Designing an antibody Fv against a small ubiquitin-related modifier

The target is the small ubiquitin-related modifier of Erythranthe guttata: MSTSGEEENQKPIAQPGYVNIKVNSQDGKQVFFRINRNTPLKKLMCAYRAKESLDNSIVFLFNGGRIRETHTPDKLEMKDGDEIDAMSNQIGGATSTDHA

The starting binder, numbered sequentially along each of its VH and VL chains, is: VH: DVQLQESGPSLVKPSQTLSLTCSVTGDSNDNGRWSWIRKFPGNRLEYMGYVLSRGNAFYNPSLKSRISITRDTSKNQYYLDLNSVTTEDTATYYCANMSRFYWGQGTLVTVSA VL: DIVLTQSPATLSVTPGNSVSLSCRASQSVKILLHWYQQKSHESPRLLIKYASIRASGIPSRFRGRGRGTRFRLSINSVETEDFGMYFCQQNDSEPFTFGGGTKLEIK

All structures and binding outcomes here are computed predictions, and none is an experimental measurement.

Problem: VH L52 and R54 rest against target E77, with R54 also making a backbone hydrogen bond to it, while VH S99 hydrogen-bonds to the backbone of target N63. Suppose VH L52K, R54K and S99R are introduced together. What happens to binding?

Solution: It is predicted to weaken greatly, so the starting design remains the reference, meaning the best so far. No reliable pose emerges to show which replacement is responsible.

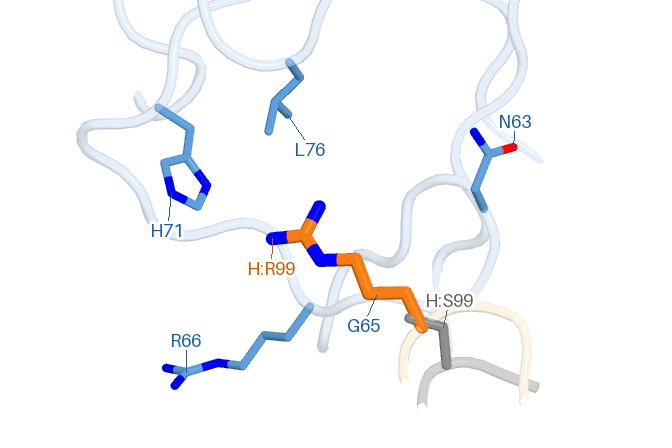
VH S99R is shown with target N63, G65 and R66, with the old side chain gray, the new one orange and the target's residues blue. In every panel, a dashed line is a polar contact in that particular model; the description keeps to bonds found in a majority of the models.

Problem: VL Y50 lies against target L61 and hydrogen-bonds to the G64 backbone, while VL I53 grazes target M87. Are VL Y50K and I53V likely to make the binder stickier?

Solution: No, it is predicted to be less sticky. The new contacts are uncertain, though trading an aromatic ring for a charge beside a leucine may be unfavorable.

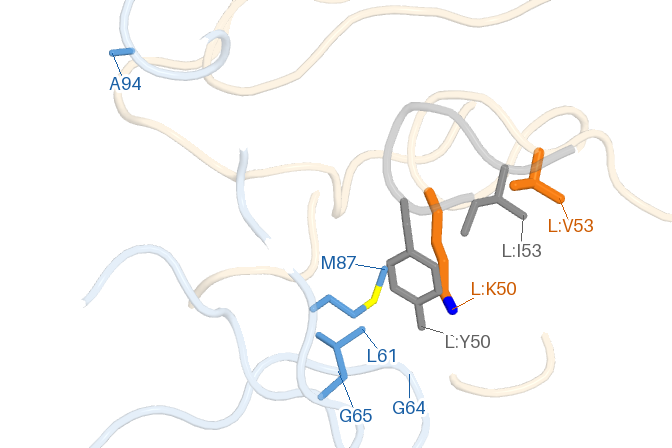
VL Y50K and I53V are shown with target L61, G64 and M87.

Problem: VL I31 sits against target M87 and N89. Should we expect VL I31H to boost binding?

Solution: No, expect a steep decline. The design cannot be placed reliably on the target, but histidine may be too polar for a site beside methionine.

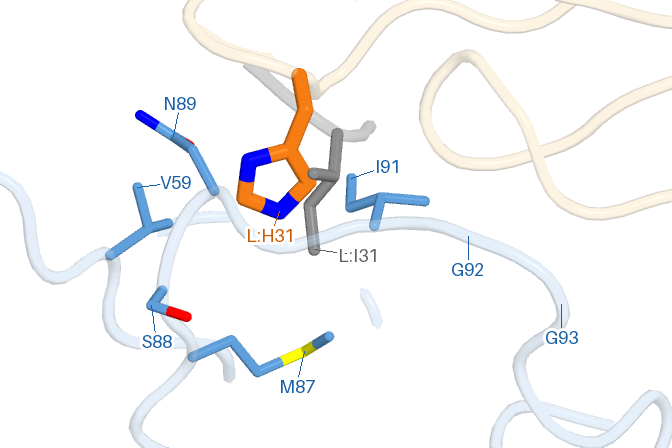
VL I31H is shown with target V59, M87 and N89.

Problem: VL F96, in CDR-L3, has no lasting contact with the target. Is the VL F96M design worse at binding than the reference?

Solution: No, they are predicted to be comparable, and the reference stays. The methionine brushes target G64, and VH N31 gains hydrogen bonds to target N63 and D82, without evident benefit.

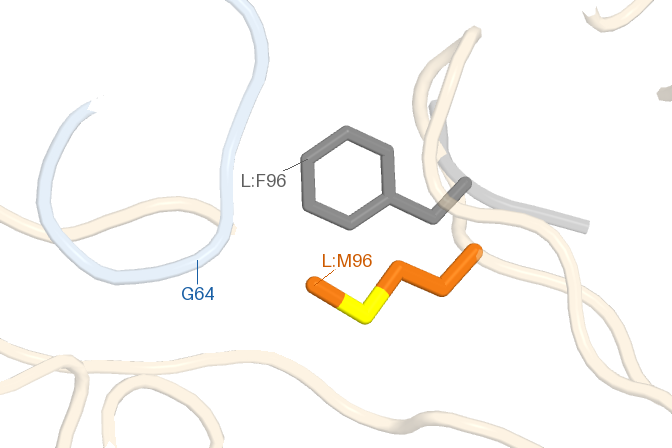
VL F96M is shown with target G64.

Problem: VL D92 lies against target R66, forms a salt bridge with it and makes a backbone hydrogen bond to target R68. True or false: the VL D92N design binds less tightly than the reference.

Solution: False; predicted binding is roughly equal, and aspartate is kept. Asparagine loses the salt bridge and the R68 bond but still touches and hydrogen-bonds to R66, which suggests that the charge is dispensable.

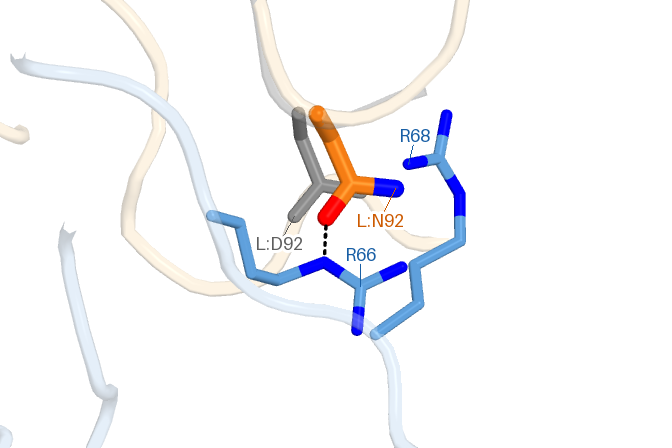
VL D92N is shown with target R66 and R68.

Problem: VH R33 only skims the target loop from F62 to G65, and VH R100 makes no consistent contact. If the binder carries VH R33Y and R100Y, does binding get stronger?

Solution: Yes, it is predicted to get much stronger, and this design becomes the reference. The pose shifts: VH Y33 settles against target N63 and G65, VH Y100 grazes N63, and VH S53 gains a hydrogen bond to target E77. Flat rings may suit this glycine-containing loop better than flexible, charged arginines, though this design cannot separate the two replacements.

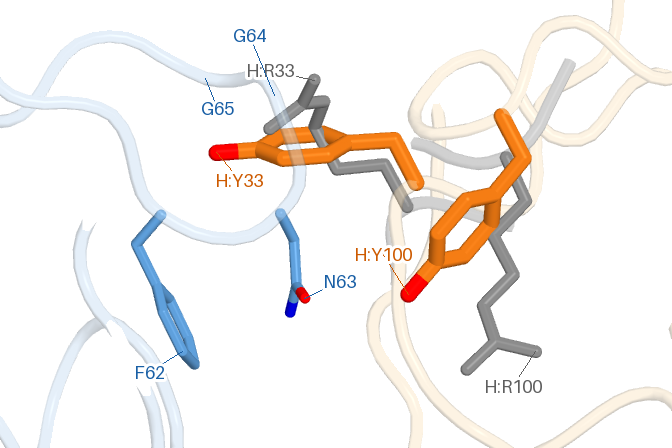
VH R33Y and R100Y are shown with target F62, N63, G64 and G65.

Problem: VL R54, in CDR-L2, has no stable contact with the target. Suppose VL R54I is introduced. What happens to binding?

Solution: Little change is predicted, and the reference stands. Isoleucine meets T95 in the target's tail, while VH N31 loses a hydrogen bond to target K79, so the effects may cancel.

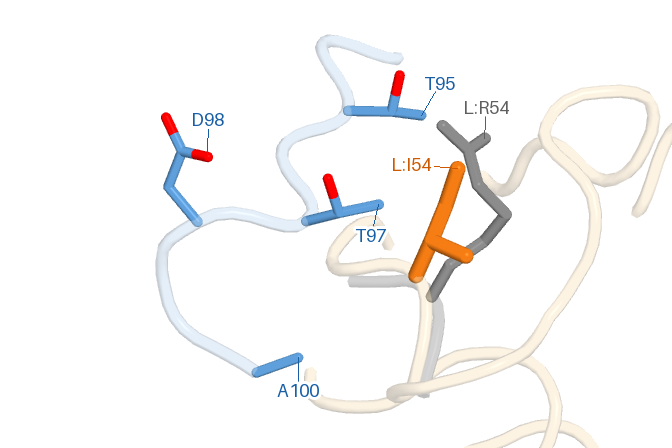
VL R54I is shown with target T95, T97 and D98.

Problem: VL I53 makes only glancing contact with target M87. Is VL I53T likely to make the binder stickier?

Solution: No, predicted binding is about the same, and isoleucine stays. Threonine has no regular target contact, and VL D92 gains a salt bridge to target R68. The light touch on M87 seems to matter little.

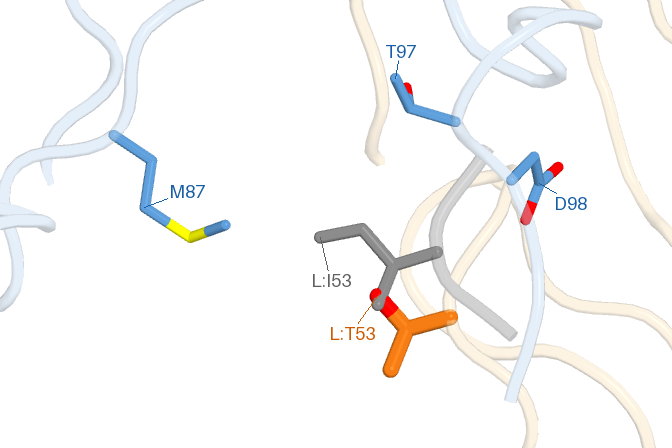
VL I53T is shown with target M87, T97 and D98.

Problem: VH G55 makes a backbone hydrogen bond to target E77, and VH S99 rests on target N63 and bonds to its backbone. Should we expect VH G55E and S99F to boost binding?

Solution: No, expect a large decline. In a shifted pose, VH E55 keeps its bond, but VH F99 touches N63 without one. VH N31 gains contact with N63 and loses its bond to target K79. Losing serine's hydroxyl or placing an acid near E77 could each be costly.

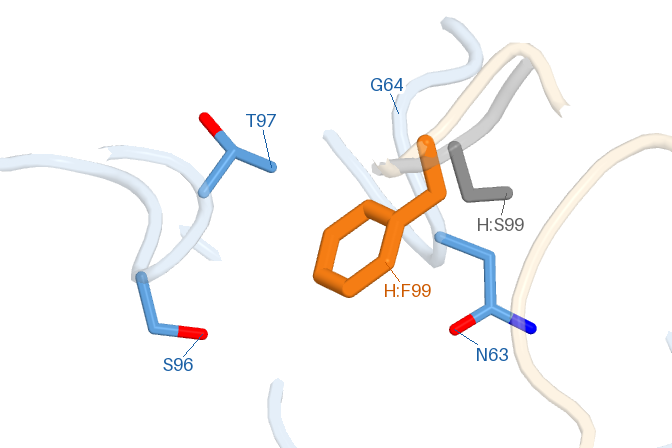
VH S99F is shown with target N63 and G64.

Problem: VL S52 and I53 lightly touch target I91 and M87 respectively, and VL D92 engages target R66 and R68. Is the design with VL S52G, I53M and D92T worse at binding than the reference?

Solution: Yes, it is predicted to be far worse. With no dependable pose, contacts cannot explain why.

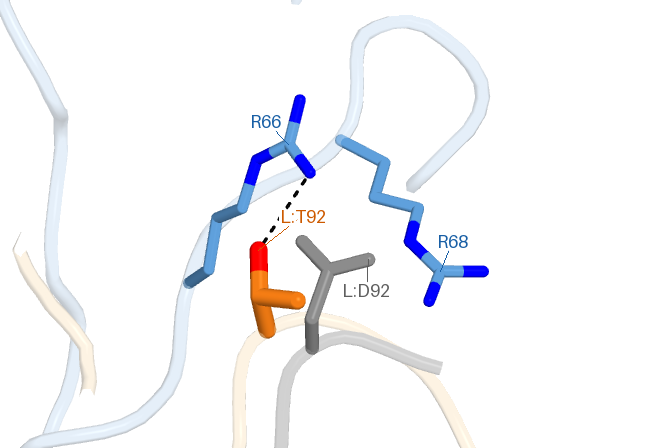
VL D92T is shown with target R66 and R68.

Problem: VL R54 has no persistent partner on the target. True or false: the VL R54G design binds less tightly than the reference.

Solution: False; modelled binding is roughly equal, and the reference is unchanged. Glycine finds no partner either. Since arginine, isoleucine and glycine fare alike, this side chain probably contributes little.

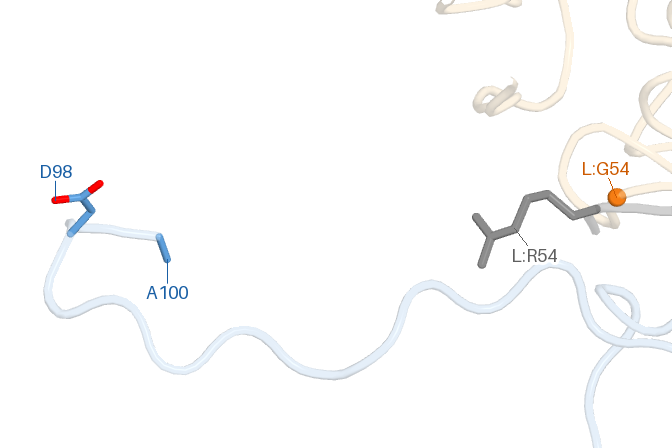
VL R54G is shown with target D98 and A100.

Problem: VL I31, in CDR-L1, contacts target M87 and N89. If the binder carries VL I31F, does binding get stronger?

Solution: Yes, it is predicted to strengthen, and the replacement joins the reference. Phenylalanine keeps those contacts and also reaches target V59 and S88. Given the histidine result, the patch appears to favor a broad nonpolar surface over just any ring.

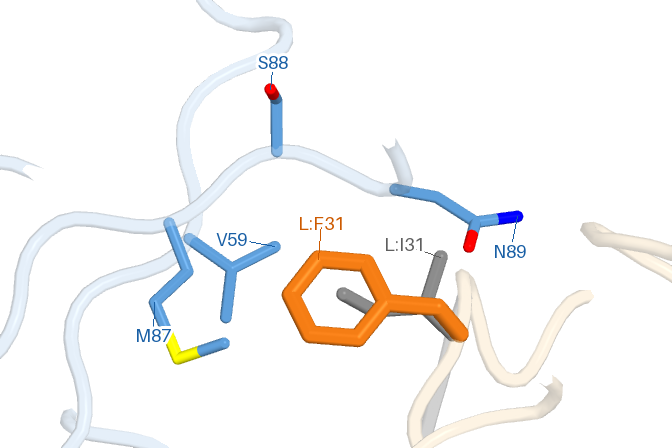
VL I31F is shown with target V59, M87, S88 and N89.

Problem: VH Y33 lies against target N63 and G65. Suppose VH Y33H is introduced. What happens to binding?

Solution: It is predicted to weaken sharply. Histidine merely brushes G65, and a new hydrogen bond from VH Y100 to N63 does not compensate. This single replacement indicates that tyrosine matters at VH 33, probably because its larger ring covers the loop.

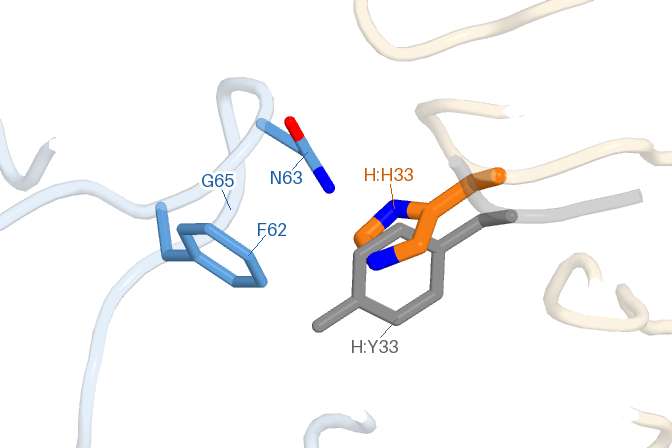
VH Y33H is shown with target F62, N63 and G65.

Problem: VH F101, VL P95 and VL F96 all lack sustained contact with the target. Are VH F101Y, VL P95V and VL F96Y together likely to make the binder stickier?

Solution: Yes, it is predicted to be stickier, and all three enter the reference. Of the new residues only VL Y96 reaches the target, grazing G65, but the pose shifts. Hydrogen bonds form from VH Y33 to the target F62 backbone, from the VL D92 backbone to target R66, and from VL E94 to target H71. Those from VH N56 to target E77 and VL S93 to target R68 are lost, though N56 keeps its backbone bond. The benefit seems indirect and cannot be assigned to one replacement.

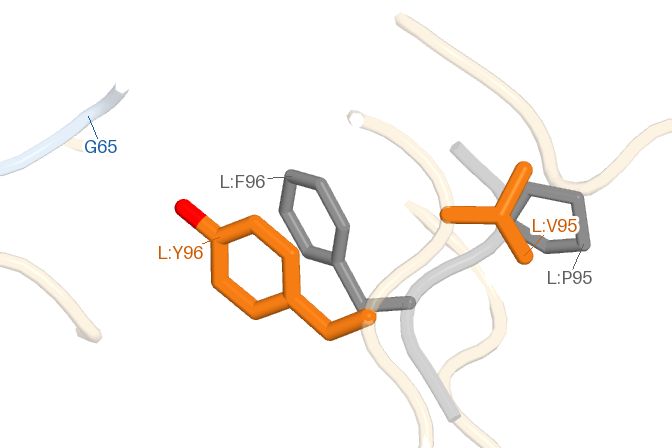
VL F96Y and P95V are shown with target G65.

Problem: VH Y33 covers target N63 and G65 and bonds to the F62 backbone, VH S99 bonds to the N63 backbone, and VL D92 holds target R66 and R68. Should we expect VH Y33R, VH S99K and VL D92S to boost binding?

Solution: No, expect a large drop. In the altered pose, VH R33 still meets N63 and G65 and bonds to the N63 backbone, VH K99 trades its hydrogen bond for a salt bridge to target D85, and VL S92 hydrogen-bonds to R66. However, VH L52 leaves target L76 and E77, and VH N31 releases target K79. The new polar contacts apparently cannot offset these losses and the missing tyrosine.

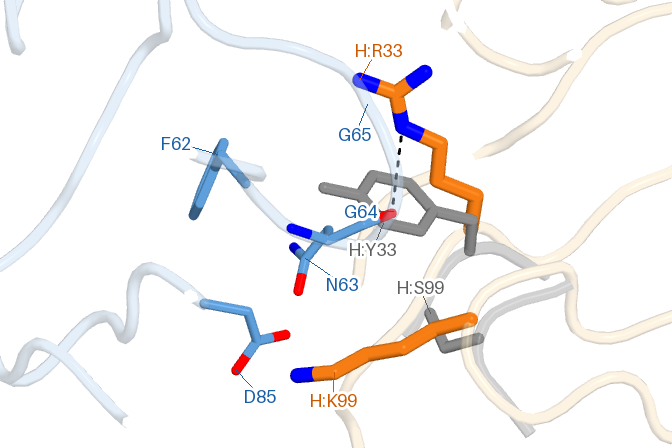
VH Y33R and S99K are shown with target F62, N63, G65 and D85, with the old binder laid onto the new pose.

Problem: VH Y33 engages target F62, N63 and G65, and VH N56 hydrogen-bonds to target D74, K75 and E77. VL F31 spans target V59 and M87 to N89. Is the design with VH Y33R, VH N56R and VL F31I worse at binding than the reference?

Solution: Yes, it is predicted to be far worse. The pose moves, VH R33 only skims G65, and VL I31 misses V59 and S88, although VH R56 gains a salt bridge to D74. Giving up both rings is a plausible cause, in line with the single replacements at those positions.

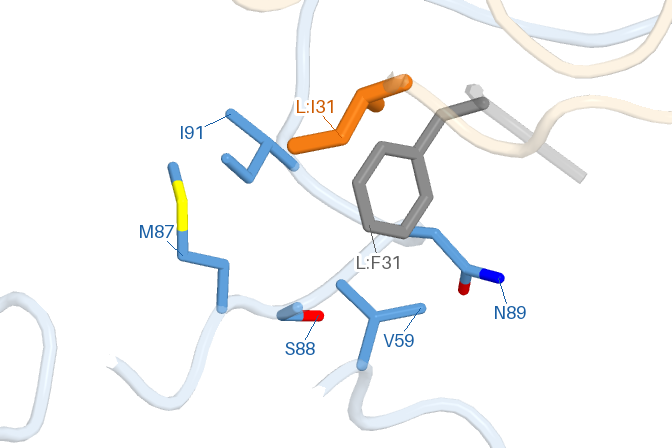
VL F31I is shown with target V59, M87, S88 and N89.

Problem: VL Y50 rests against target L61. True or false: the VL Y50H design binds less tightly than the reference.

Solution: False; computed binding is roughly equal, and tyrosine is kept. The pose shifts and histidine lies against target M87 instead, perhaps exchanging one modest contact for another.

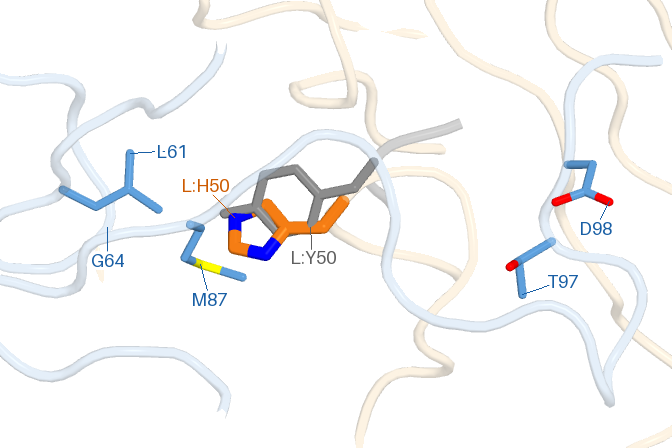
VL Y50H is shown with target L61, G64 and M87.

Problem: VH G32 just reaches target N63, and VH G55 makes a backbone hydrogen bond to target E77. If the binder carries VH G32Q and G55Y, does binding get stronger?

Solution: No, it is predicted to weaken greatly instead. Neither new residue holds a target contact in the shifted pose. VH Y33 loses target F62 and N63, while VH N31 swaps target K79 for N63 and E77. One or both glycines may permit a loop shape that larger residues disturb.

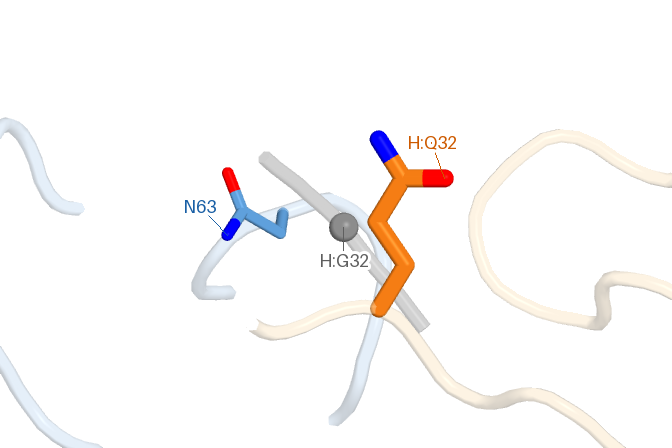
VH G32Q is shown with target N63.

The best design overall carries VH R33Y, R100Y and F101Y with VL I31F, P95V and F96Y, and is predicted to bind far better than the start: VH: DVQLQESGPSLVKPSQTLSLTCSVTGDSNDNGYWSWIRKFPGNRLEYMGYVLSRGNAFYNPSLKSRISITRDTSKNQYYLDLNSVTTEDTATYYCANMSYYYWGQGTLVTVSA VL: DIVLTQSPATLSVTPGNSVSLSCRASQSVKFLLHWYQQKSHESPRLLIKYASIRASGIPSRFRGRGRGTRFRLSINSVETEDFGMYFCQQNDSEVYTFGGGTKLEIK

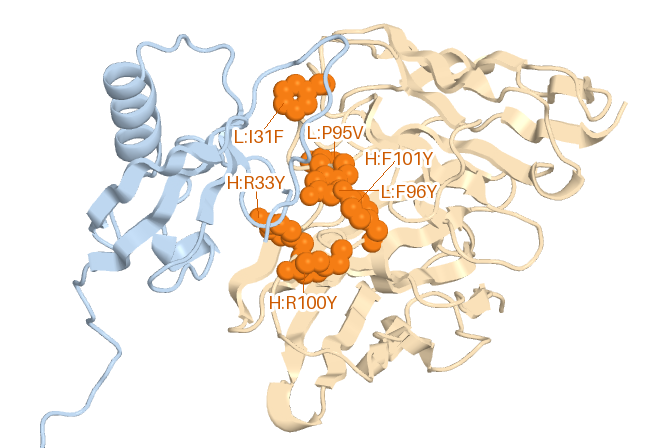
The final complex is shown with the target pale blue, the binder pale orange and the side chains that differ from the start as orange spheres.

The predictions favor a binder that covers the target's F62 to G65 loop with tyrosine at VH 33 and its V59 and M87 patch with phenylalanine at VL 31. Small polar residues, VH S99 and VL N91, hydrogen-bond to that loop's backbone. VH 52 to 56 grip target E77, largely through backbone hydrogen bonds, while VH N31 reaches target K79 and VL E94 reaches target H71. Facing target R66, VL 92 accepts aspartate or asparagine, and VL 50 accepts tyrosine or histidine. VH Y100 and Y101 and VL V95 and Y96 are supported only within the combinations that introduce them.

The predictions disfavor histidine at VH 33 or VL 31. Designs with a bulky residue at VH 99, or without the glycines at VH 32 and 55, also fare poorly, though those replacements never appear alone. The single replacements at VL 53 and 54 offer little, and a new salt bridge is no assurance of better predicted binding, particularly when close packing is lost along the way.